Redesigning a nanobody against a bacterial 3-dehydroquinate dehydratase

The target, 3-dehydroquinate dehydratase: MAEIDARLQALGRELDVEVESFQTNHEGEMCERIHQAYADGVDAVLINAGAWTHYSYGIRDALAILPVPIVEIHMSNIHAREPFHHQSVFAEIAKGQICGFGTESYLLGLCAAVAATAQ

The starting binder, a nanobody numbered sequentially along its chain: QVQLVETGGGSVQAGDSLTLSCAASERLSSILVMGWYRQVPGKEREPVAALINLIDKINYADSVEGRFTISRDNAKNTMYLRMSSLKPEDTAVYYCAALAPDSSGKYYVYWGQGTQVTVSS

Predicted structure:
Amino acid sequence: MAEIDARLQALGRELDVEVESFQTNHEGEMCERIHQAYADGVDAVLINAGAWTHYSYGIRDALAILPVPIVEIHMSNIHAREPFHHQSVFAEIAKGQICGFGTESYLLGLCAAVAATAQ
Amino acid sequence: QVQLVETGGGSVQAGDSLTLSCAASERLSSILVMGWYRQVPGKEREPVAALINLIDKINYADSVEGRFTISRDNAKNTMYLRMSSLKPEDTAVYYCAALAPDSSGKYYVYWGQGTQVTVSS
Repeated sequence: MAEIDARLQALGRELDVEVESFQTNHEGEMCERIHQAYADGVDAVLINAGAWTHYSYGIRDALAILPVPIVEIHMSNIHAREPFHHQSVFAEIAKGQICGFGTESYLLGLCAAVAATAQ
Repeated sequence: QVQLVETGGGSVQAGDSLTLSCAASERLSSILVMGWYRQVPGKEREPVAALINLIDKINYADSVEGRFTISRDNAKNTMYLRMSSLKPEDTAVYYCAALAPDSSGKYYVYWGQGTQVTVSS
């Protein structure tokens, strides 16, 4: 995770954006962080929700309040896995879905988020 | 949907050169990031070279810098990877990739089918 954060910070500097990172194993803490991002006035969100992607309408509803681009990140290709991994409850609110490239998924997601905020 | 087709792979000897091509179904100017990845069986895909159009920058992996050159021909919607001074360690399936929006404006990464490069010692 520290390597991913460092790479995102470096790319953020090249793209002229600030990147803040947050990680939790607790769904409620993730919802609270998303609410705080709204209060902080962030310009975009990259989210790797892991298994929550397939069932957490709590996180989906928190994300849906944000008036900014949301980009889904998956390190593995969720569409090549078991059928329940094919569905994302975030699909209708997400401005992009980047999956299957390991840590590169985050870097590509940042590029997509920056492009989406310019629209 | 962006479609990508790689060509130019093959078997060569160490020290030889090859050029890979990636033809895109969309104008290259509409693609945010376009690049090359490679995969050795049993390992994850790793980045080789990328054009980051957002900031007009080219990045290379350390293992290929100085030997590989990425370029493009906008009229042909084609990106190239010129590989020189090839080593057996460069043996892999090479994939072209593009970060671009679909017709609804959603961003995805699109992949070609891959082309095999084999470098014999």

All structures and binding outcomes here come from computation rather than measurement.

The first step makes two swaps in the binder's CDR3 loop, Gly105→Ile and Val109→Phe. Gly105 grazes the target's Lys95, and Val109 rests against its Ile98 and Phe101. Together the swaps greatly weaken predicted binding, and no reliable complex emerges. Both add bulk, so crowding is plausible, but neither can be singled out.

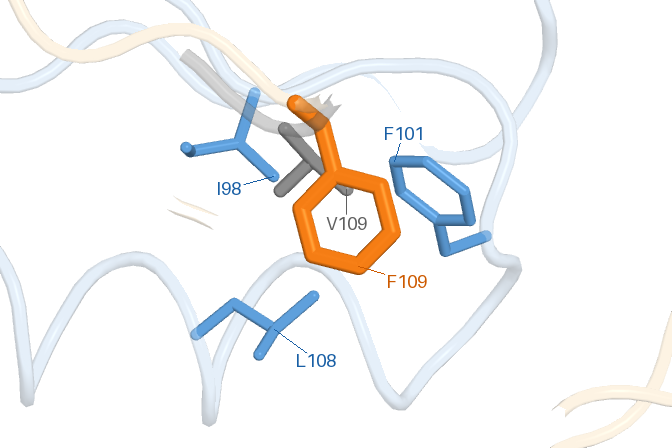
Val109→Phe near target Ile98, Phe101 and Leu108, with the old side chain gray, the new one orange and target residues blue. Only one of the repeated predictions is pictured each time, with dashes for its possible hydrogen bonds; the discussion ignores those that don't recur across predictions.

Next come Gly105→Leu, Lys106→Leu and Tyr107→Ser. Lys106 hydrogen-bonds to the backbone of target Ala91 and lies along Lys95. Tyr107 forms backbone-to-backbone hydrogen bonds with target Lys95 and Gln97 and covers helix residues Ala112, Ala115 and Ala116. Once these swaps are introduced, the binder is predicted to be far weaker, with no dependable placement. Losing the lysine's amine or the tyrosine's ring could each contribute.

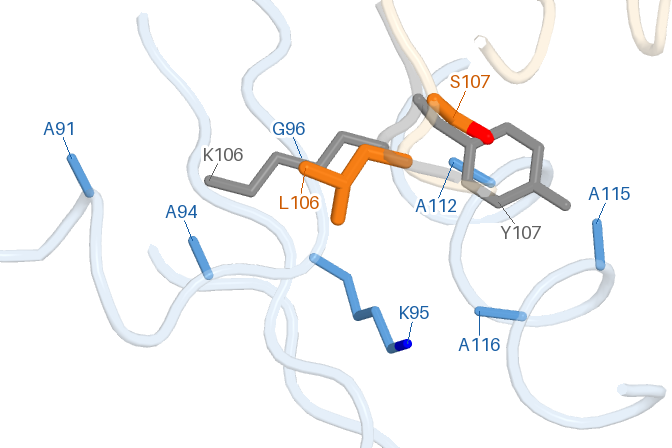
Tyr107→Ser and Lys106→Leu near target Ala91, Lys95, Ala112, Ala115 and Ala116.

Another CDR3 step combines Gly105→Ala, Tyr107→His and Tyr108→Phe, where Tyr108 leans on target Gln97. Predicted binding is sharply diminished, and the binder's position is uncertain. Histidine may be too polar for the alanine patch. However, every step so far has also replaced Gly105, whose flexibility the loop may need.

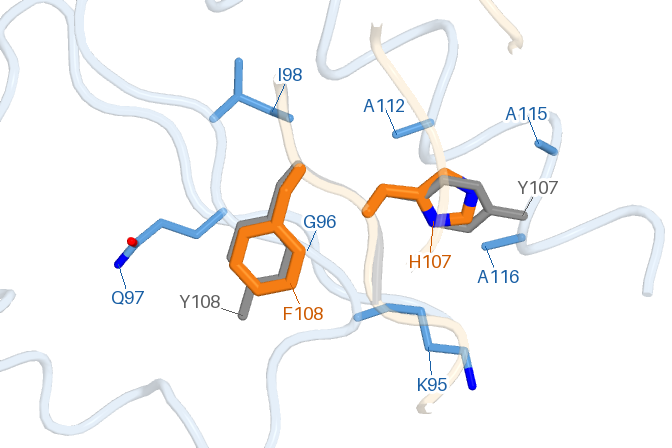
Tyr107→His and Tyr108→Phe near target Gln97, Ala112, Ala115 and Ala116.

The following step pairs Ile55→Thr in CDR2, which touches target Glu14 and Leu15, with Lys106→Gly, at the contact with Ala91 and Lys95. If we introduce both, the model shows much looser binding and no convincing complex. The pair gives up hydrophobic surface at one site and a whole side chain at another, and either loss may matter.

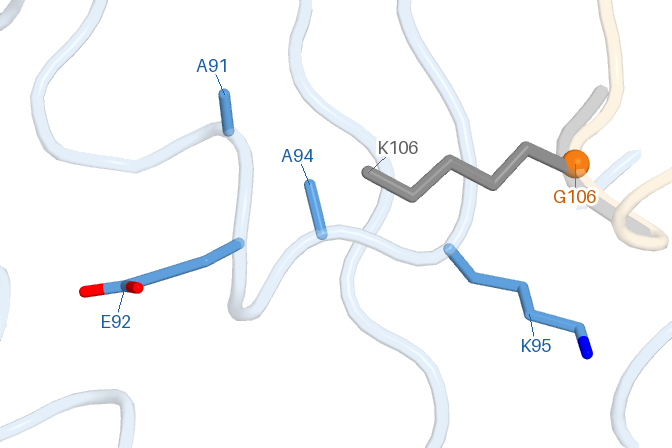
Lys106→Gly near target Ala91, Ala94 and Lys95.

The binder's Val33, in CDR1, nestles against Leu108 and Cys111 on a target helix. Val33→Phe alone weakens predicted binding and leaves no trustworthy docked structure. The likely reason is that a space suited to valine cannot take a ring.

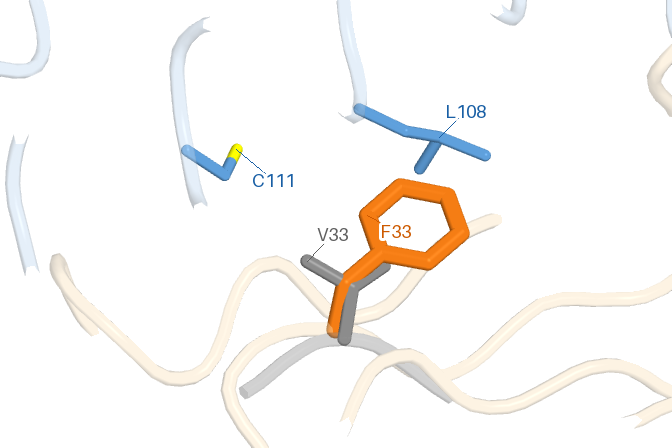
Val33→Phe near target Leu108 and Cys111.

Now Leu32→Val, Lys57→His and Leu99→Phe alter all three binding loops. Leu32 contacts target Ala115, Lys57 forms a salt bridge with Glu14, and Leu99 meets Leu108 and Ala112. With these swaps the binder is expected to be far weaker, and it cannot be placed reliably. Histidine is mostly uncharged at neutral pH, and the other swaps reshape hydrophobic contacts, so the cause remains open. The starting design is still the current lead.

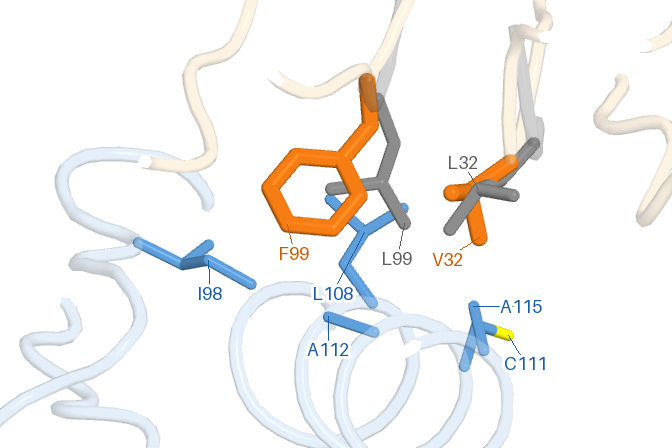
Leu99→Phe and Leu32→Val near target Leu108, Ala112 and Ala115.

The next swap is Val109→Thr, at the binder's contact with target Ile98 and Phe101. Predicted binding is essentially preserved. Threonine keeps both contacts, probably because it shares valine's branched shape, and binder Ala97 now reaches target Phe101. The swap is not carried forward.

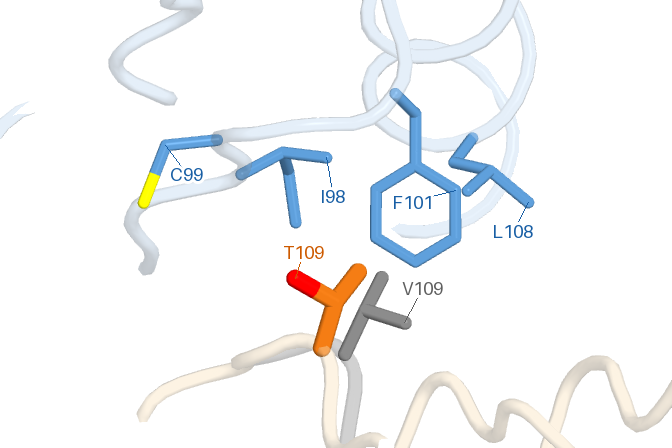
Val109→Thr near target Ile98, Cys99 and Phe101.

Pro101, in the binder's CDR3, has no lasting contact with the target. If we introduce Pro101→Glu, predicted binding holds about steady. The glutamate only brushes target Lys95, while binder Gly105 and Tyr107 gain contacts with that lysine and Leu54 reaches Ala115. Opposite charges at such a glancing contact seem to offer little, and the lead is unchanged.

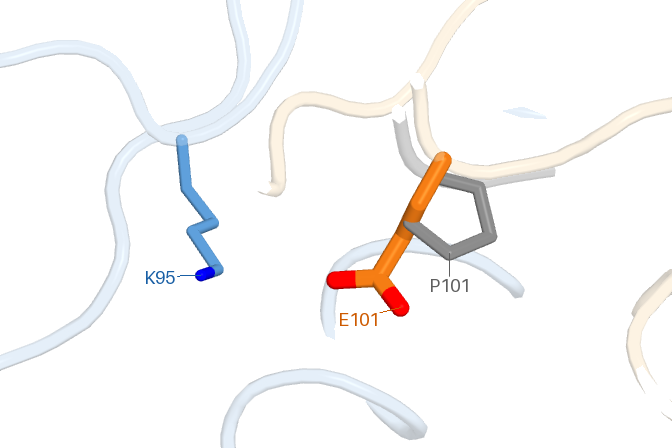
Pro101→Glu near target Lys95.

The same proline changes in Pro101→Gln, together with Tyr108→Arg, where the tyrosine lies against target Gln97. These swaps strengthen predicted binding. Arg108 hydrogen-bonds to Gln97, binder Gln101 skims target Gln119, and Lys106 gains contact with target Gly96. A long hydrogen-bond donor may suit the glutamine's amide better than a ring does, though the two swaps are not tested separately. This design becomes the current lead.

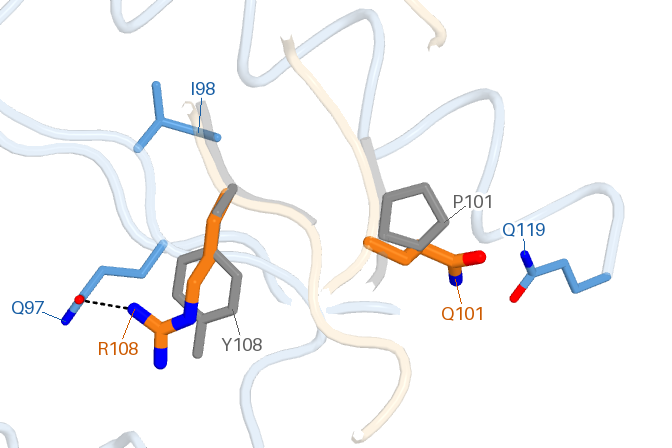
Tyr108→Arg and Pro101→Gln near target Gln97 and Gln119.

Val109→Thr is then applied to this lead, whose valine still touches target Ile98 and Phe101. Once it is introduced, the binder is predicted to be neither appreciably tighter nor weaker. Both contacts persist, again suggesting that a matching shape is enough. The lead keeps valine.

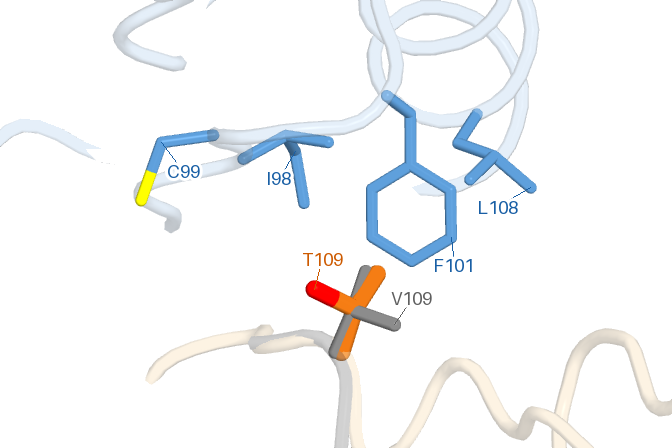
Val109→Thr near target Ile98, Phe101 and Leu108.

Lys57→Ala changes the CDR2 residue that lies against target Glu14 and pairs with its charge. Predicted binding is diminished. Alanine makes no sustained contact, and binder Leu99 also loses touch with target Ala112. Since this swap stands alone, it suggests that the salt bridge is worth keeping, and the lysine stays.

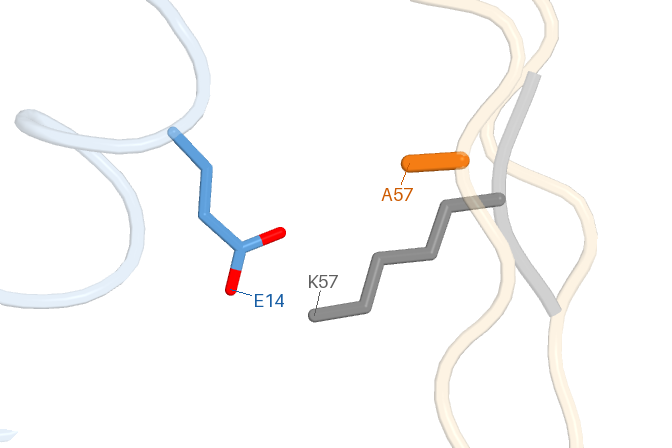
Lys57→Ala near target Glu14.

Ile52, also in the binder's CDR2, only just reaches target Cys111. If we introduce Ile52→Tyr, the model shows tighter binding. The ring settles against Cys111 and the hydroxyl hydrogen-bonds to target Glu104, although the contact between Leu99 and target Ala112 lapses. Tyrosine appears to fill spare room while offering a polar tip to the acid. The swap joins the current lead.

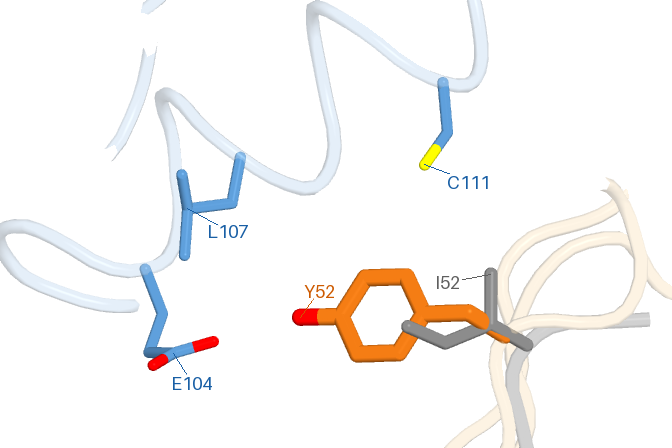
Ile52→Tyr near target Glu104, Leu107 and Cys111.

Leu32→Gly changes the CDR1 residue that rests on target Ala115. This swap greatly weakens predicted binding. Glycine makes no stable contact, and the effects spread: binder Tyr37 leaves target Phe101, Tyr52 loses its bond to Glu104, and Leu99 shifts from Leu108 to Cys111 and Ala112. The leucine, which is retained, probably helps seat the whole binder against the helix.

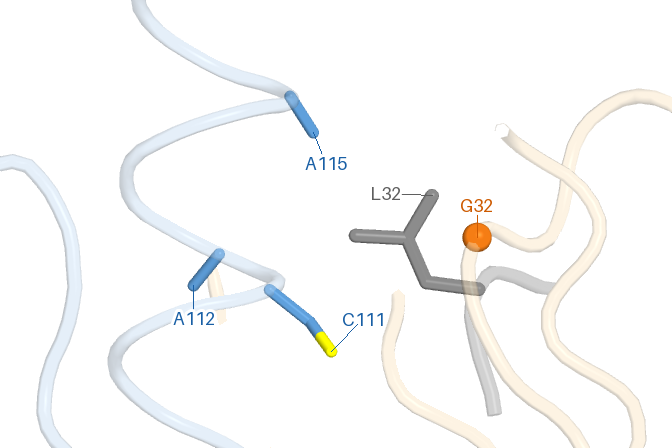
Leu32→Gly near target Cys111, Ala112 and Ala115.

The next step combines Leu32→Lys, Tyr107→Trp and Val109→Leu, whose old side chains touch target Ala115, the three helix alanines, and Ile98 and Phe101, respectively. With these in place the binder is predicted to be weaker, so the lead stands. Lys32 still reaches Ala115. Trp107 keeps the backbone bonds but loses Ala116, and Leu109 trades Ile98 for Leu108. Binder Tyr37, Tyr52 and Leu99 show the same contact changes as with Gly32. That shared pattern hints at position 32, but the larger residues at 107 and 109 could also displace the binder.

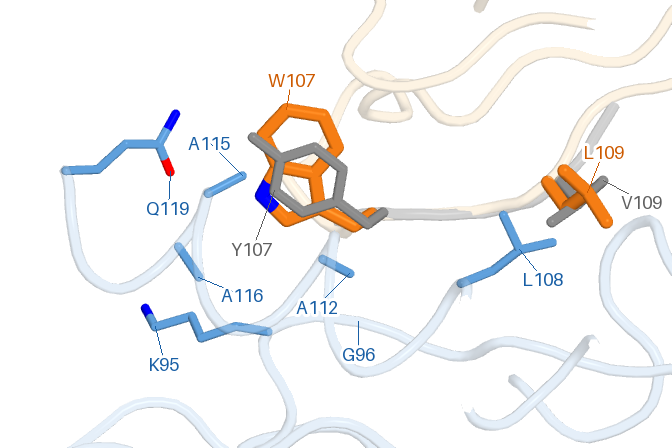
Tyr107→Trp and Val109→Leu near target Leu108, Ala112, Ala115 and Ala116.

Ala50→Pro in CDR2 is then combined with Tyr107→Phe and Val109→Thr. Ala50 has no regular target contact, Tyr107 bonds to the backbone of target Lys95 and Gln97 and covers the alanines, and Val109 meets Ile98 and Phe101. Predicted binding is enhanced, and this becomes the current lead. Pro50 lightly touches target Glu104. Phe107 keeps the tyrosine's contacts, so the hydroxyl seems dispensable. Thr109 retains its packing and adds a hydrogen bond to the backbone of target Cys99.

Elsewhere, binder Tyr52 gains target Leu107 and Leu108, and Ala97 meets Phe101, while Lys57 lies less closely against Glu14 but keeps the salt bridge. Threonine alone was neutral twice and did not form the Cys99 bond, so the gain may come from the other swaps or from the combination.

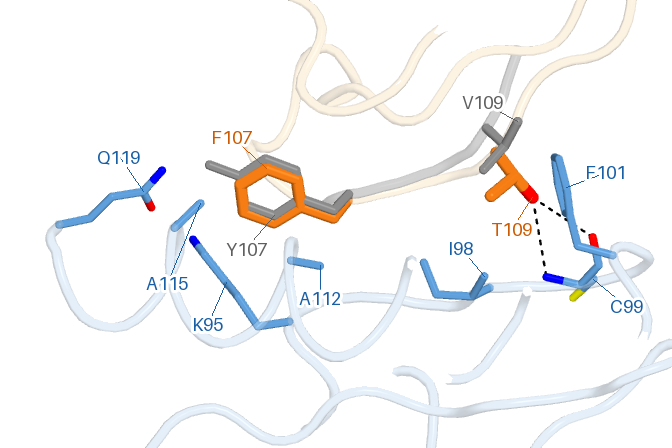
Tyr107→Phe and Val109→Thr near target Ile98, Cys99, Phe101, Ala112 and Ala115.

A further step makes Pro50→His, Leu99→Met and Phe107→Thr. In the lead, Pro50 is at the edge of target Glu104, Leu99 touches Leu108 and Ala112, and Phe107 spans the alanines while bonding to the backbone of Lys95 and Gln97. If we introduce these swaps, predicted binding is far looser, with no credible complex. Loss of the ring at 107 would fit the earlier serine result, but neither is an isolated test.

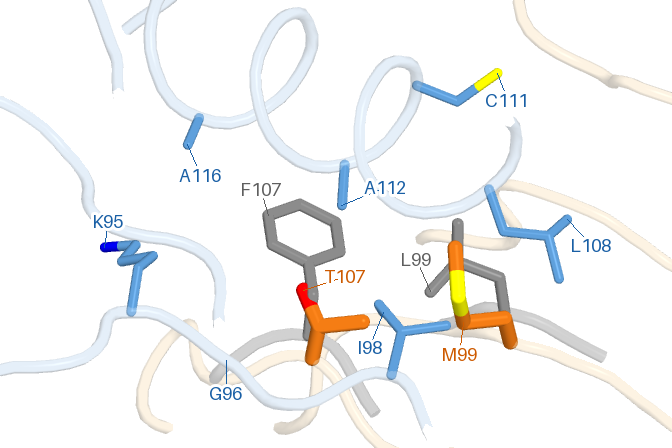
Phe107→Thr and Leu99→Met near target Leu108, Ala112 and Ala116.

The best design overall therefore carries Ala50→Pro, Ile52→Tyr, Pro101→Gln, Tyr107→Phe, Tyr108→Arg and Val109→Thr. It is predicted to bind far better than the start, through a confidently modelled interface in which binder Gln101 now hydrogen-bonds to target Gln119.

Its sequence: QVQLVETGGGSVQAGDSLTLSCAASERLSSILVMGWYRQVPGKEREPVAPLYNLIDKINYADSVEGRFTISRDNAKNTMYLRMSSLKPEDTAVYYCAALAQDSSGKFRTYWGQGTQVTVSS

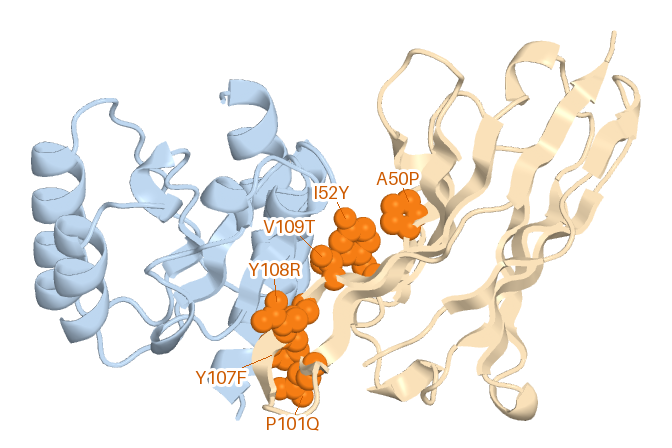
The whole final complex, with the target pale blue, the binder pale orange and the side chains that differ from the start as orange spheres.

Against this target, the predictions favor closely fitted hydrophobic side chains along the helix from Leu107 to Ala116. The binder supplies leucines at 32 and 99, a compact valine at 33, and phenylalanine or tyrosine at 107 over the alanines. A tyrosine at 52 both covers the helix and bonds to target Glu104. Along the target's Lys95 to Phe101 stretch, the favored binder has backbone hydrogen bonds from 107, a lysine at 106 reaching Ala91, an arginine at 108 for Gln97, and a small branched residue at 109, with Tyr37, Ala97 and Trp111 gathered around target Phe101. At the target's Glu14 and Leu15, it keeps a positive charge at 57 and hydrophobic residues at 54 and 55.

The clearest things to avoid in the binder, each shown by a single swap, are glycine at 32, phenylalanine at 33 and alanine at 57. The predictions also disfavor replacing Gly105 or Lys106, enlarging 109, and putting a small or polar residue or tryptophan at 107, though those changes appear only in combination with others.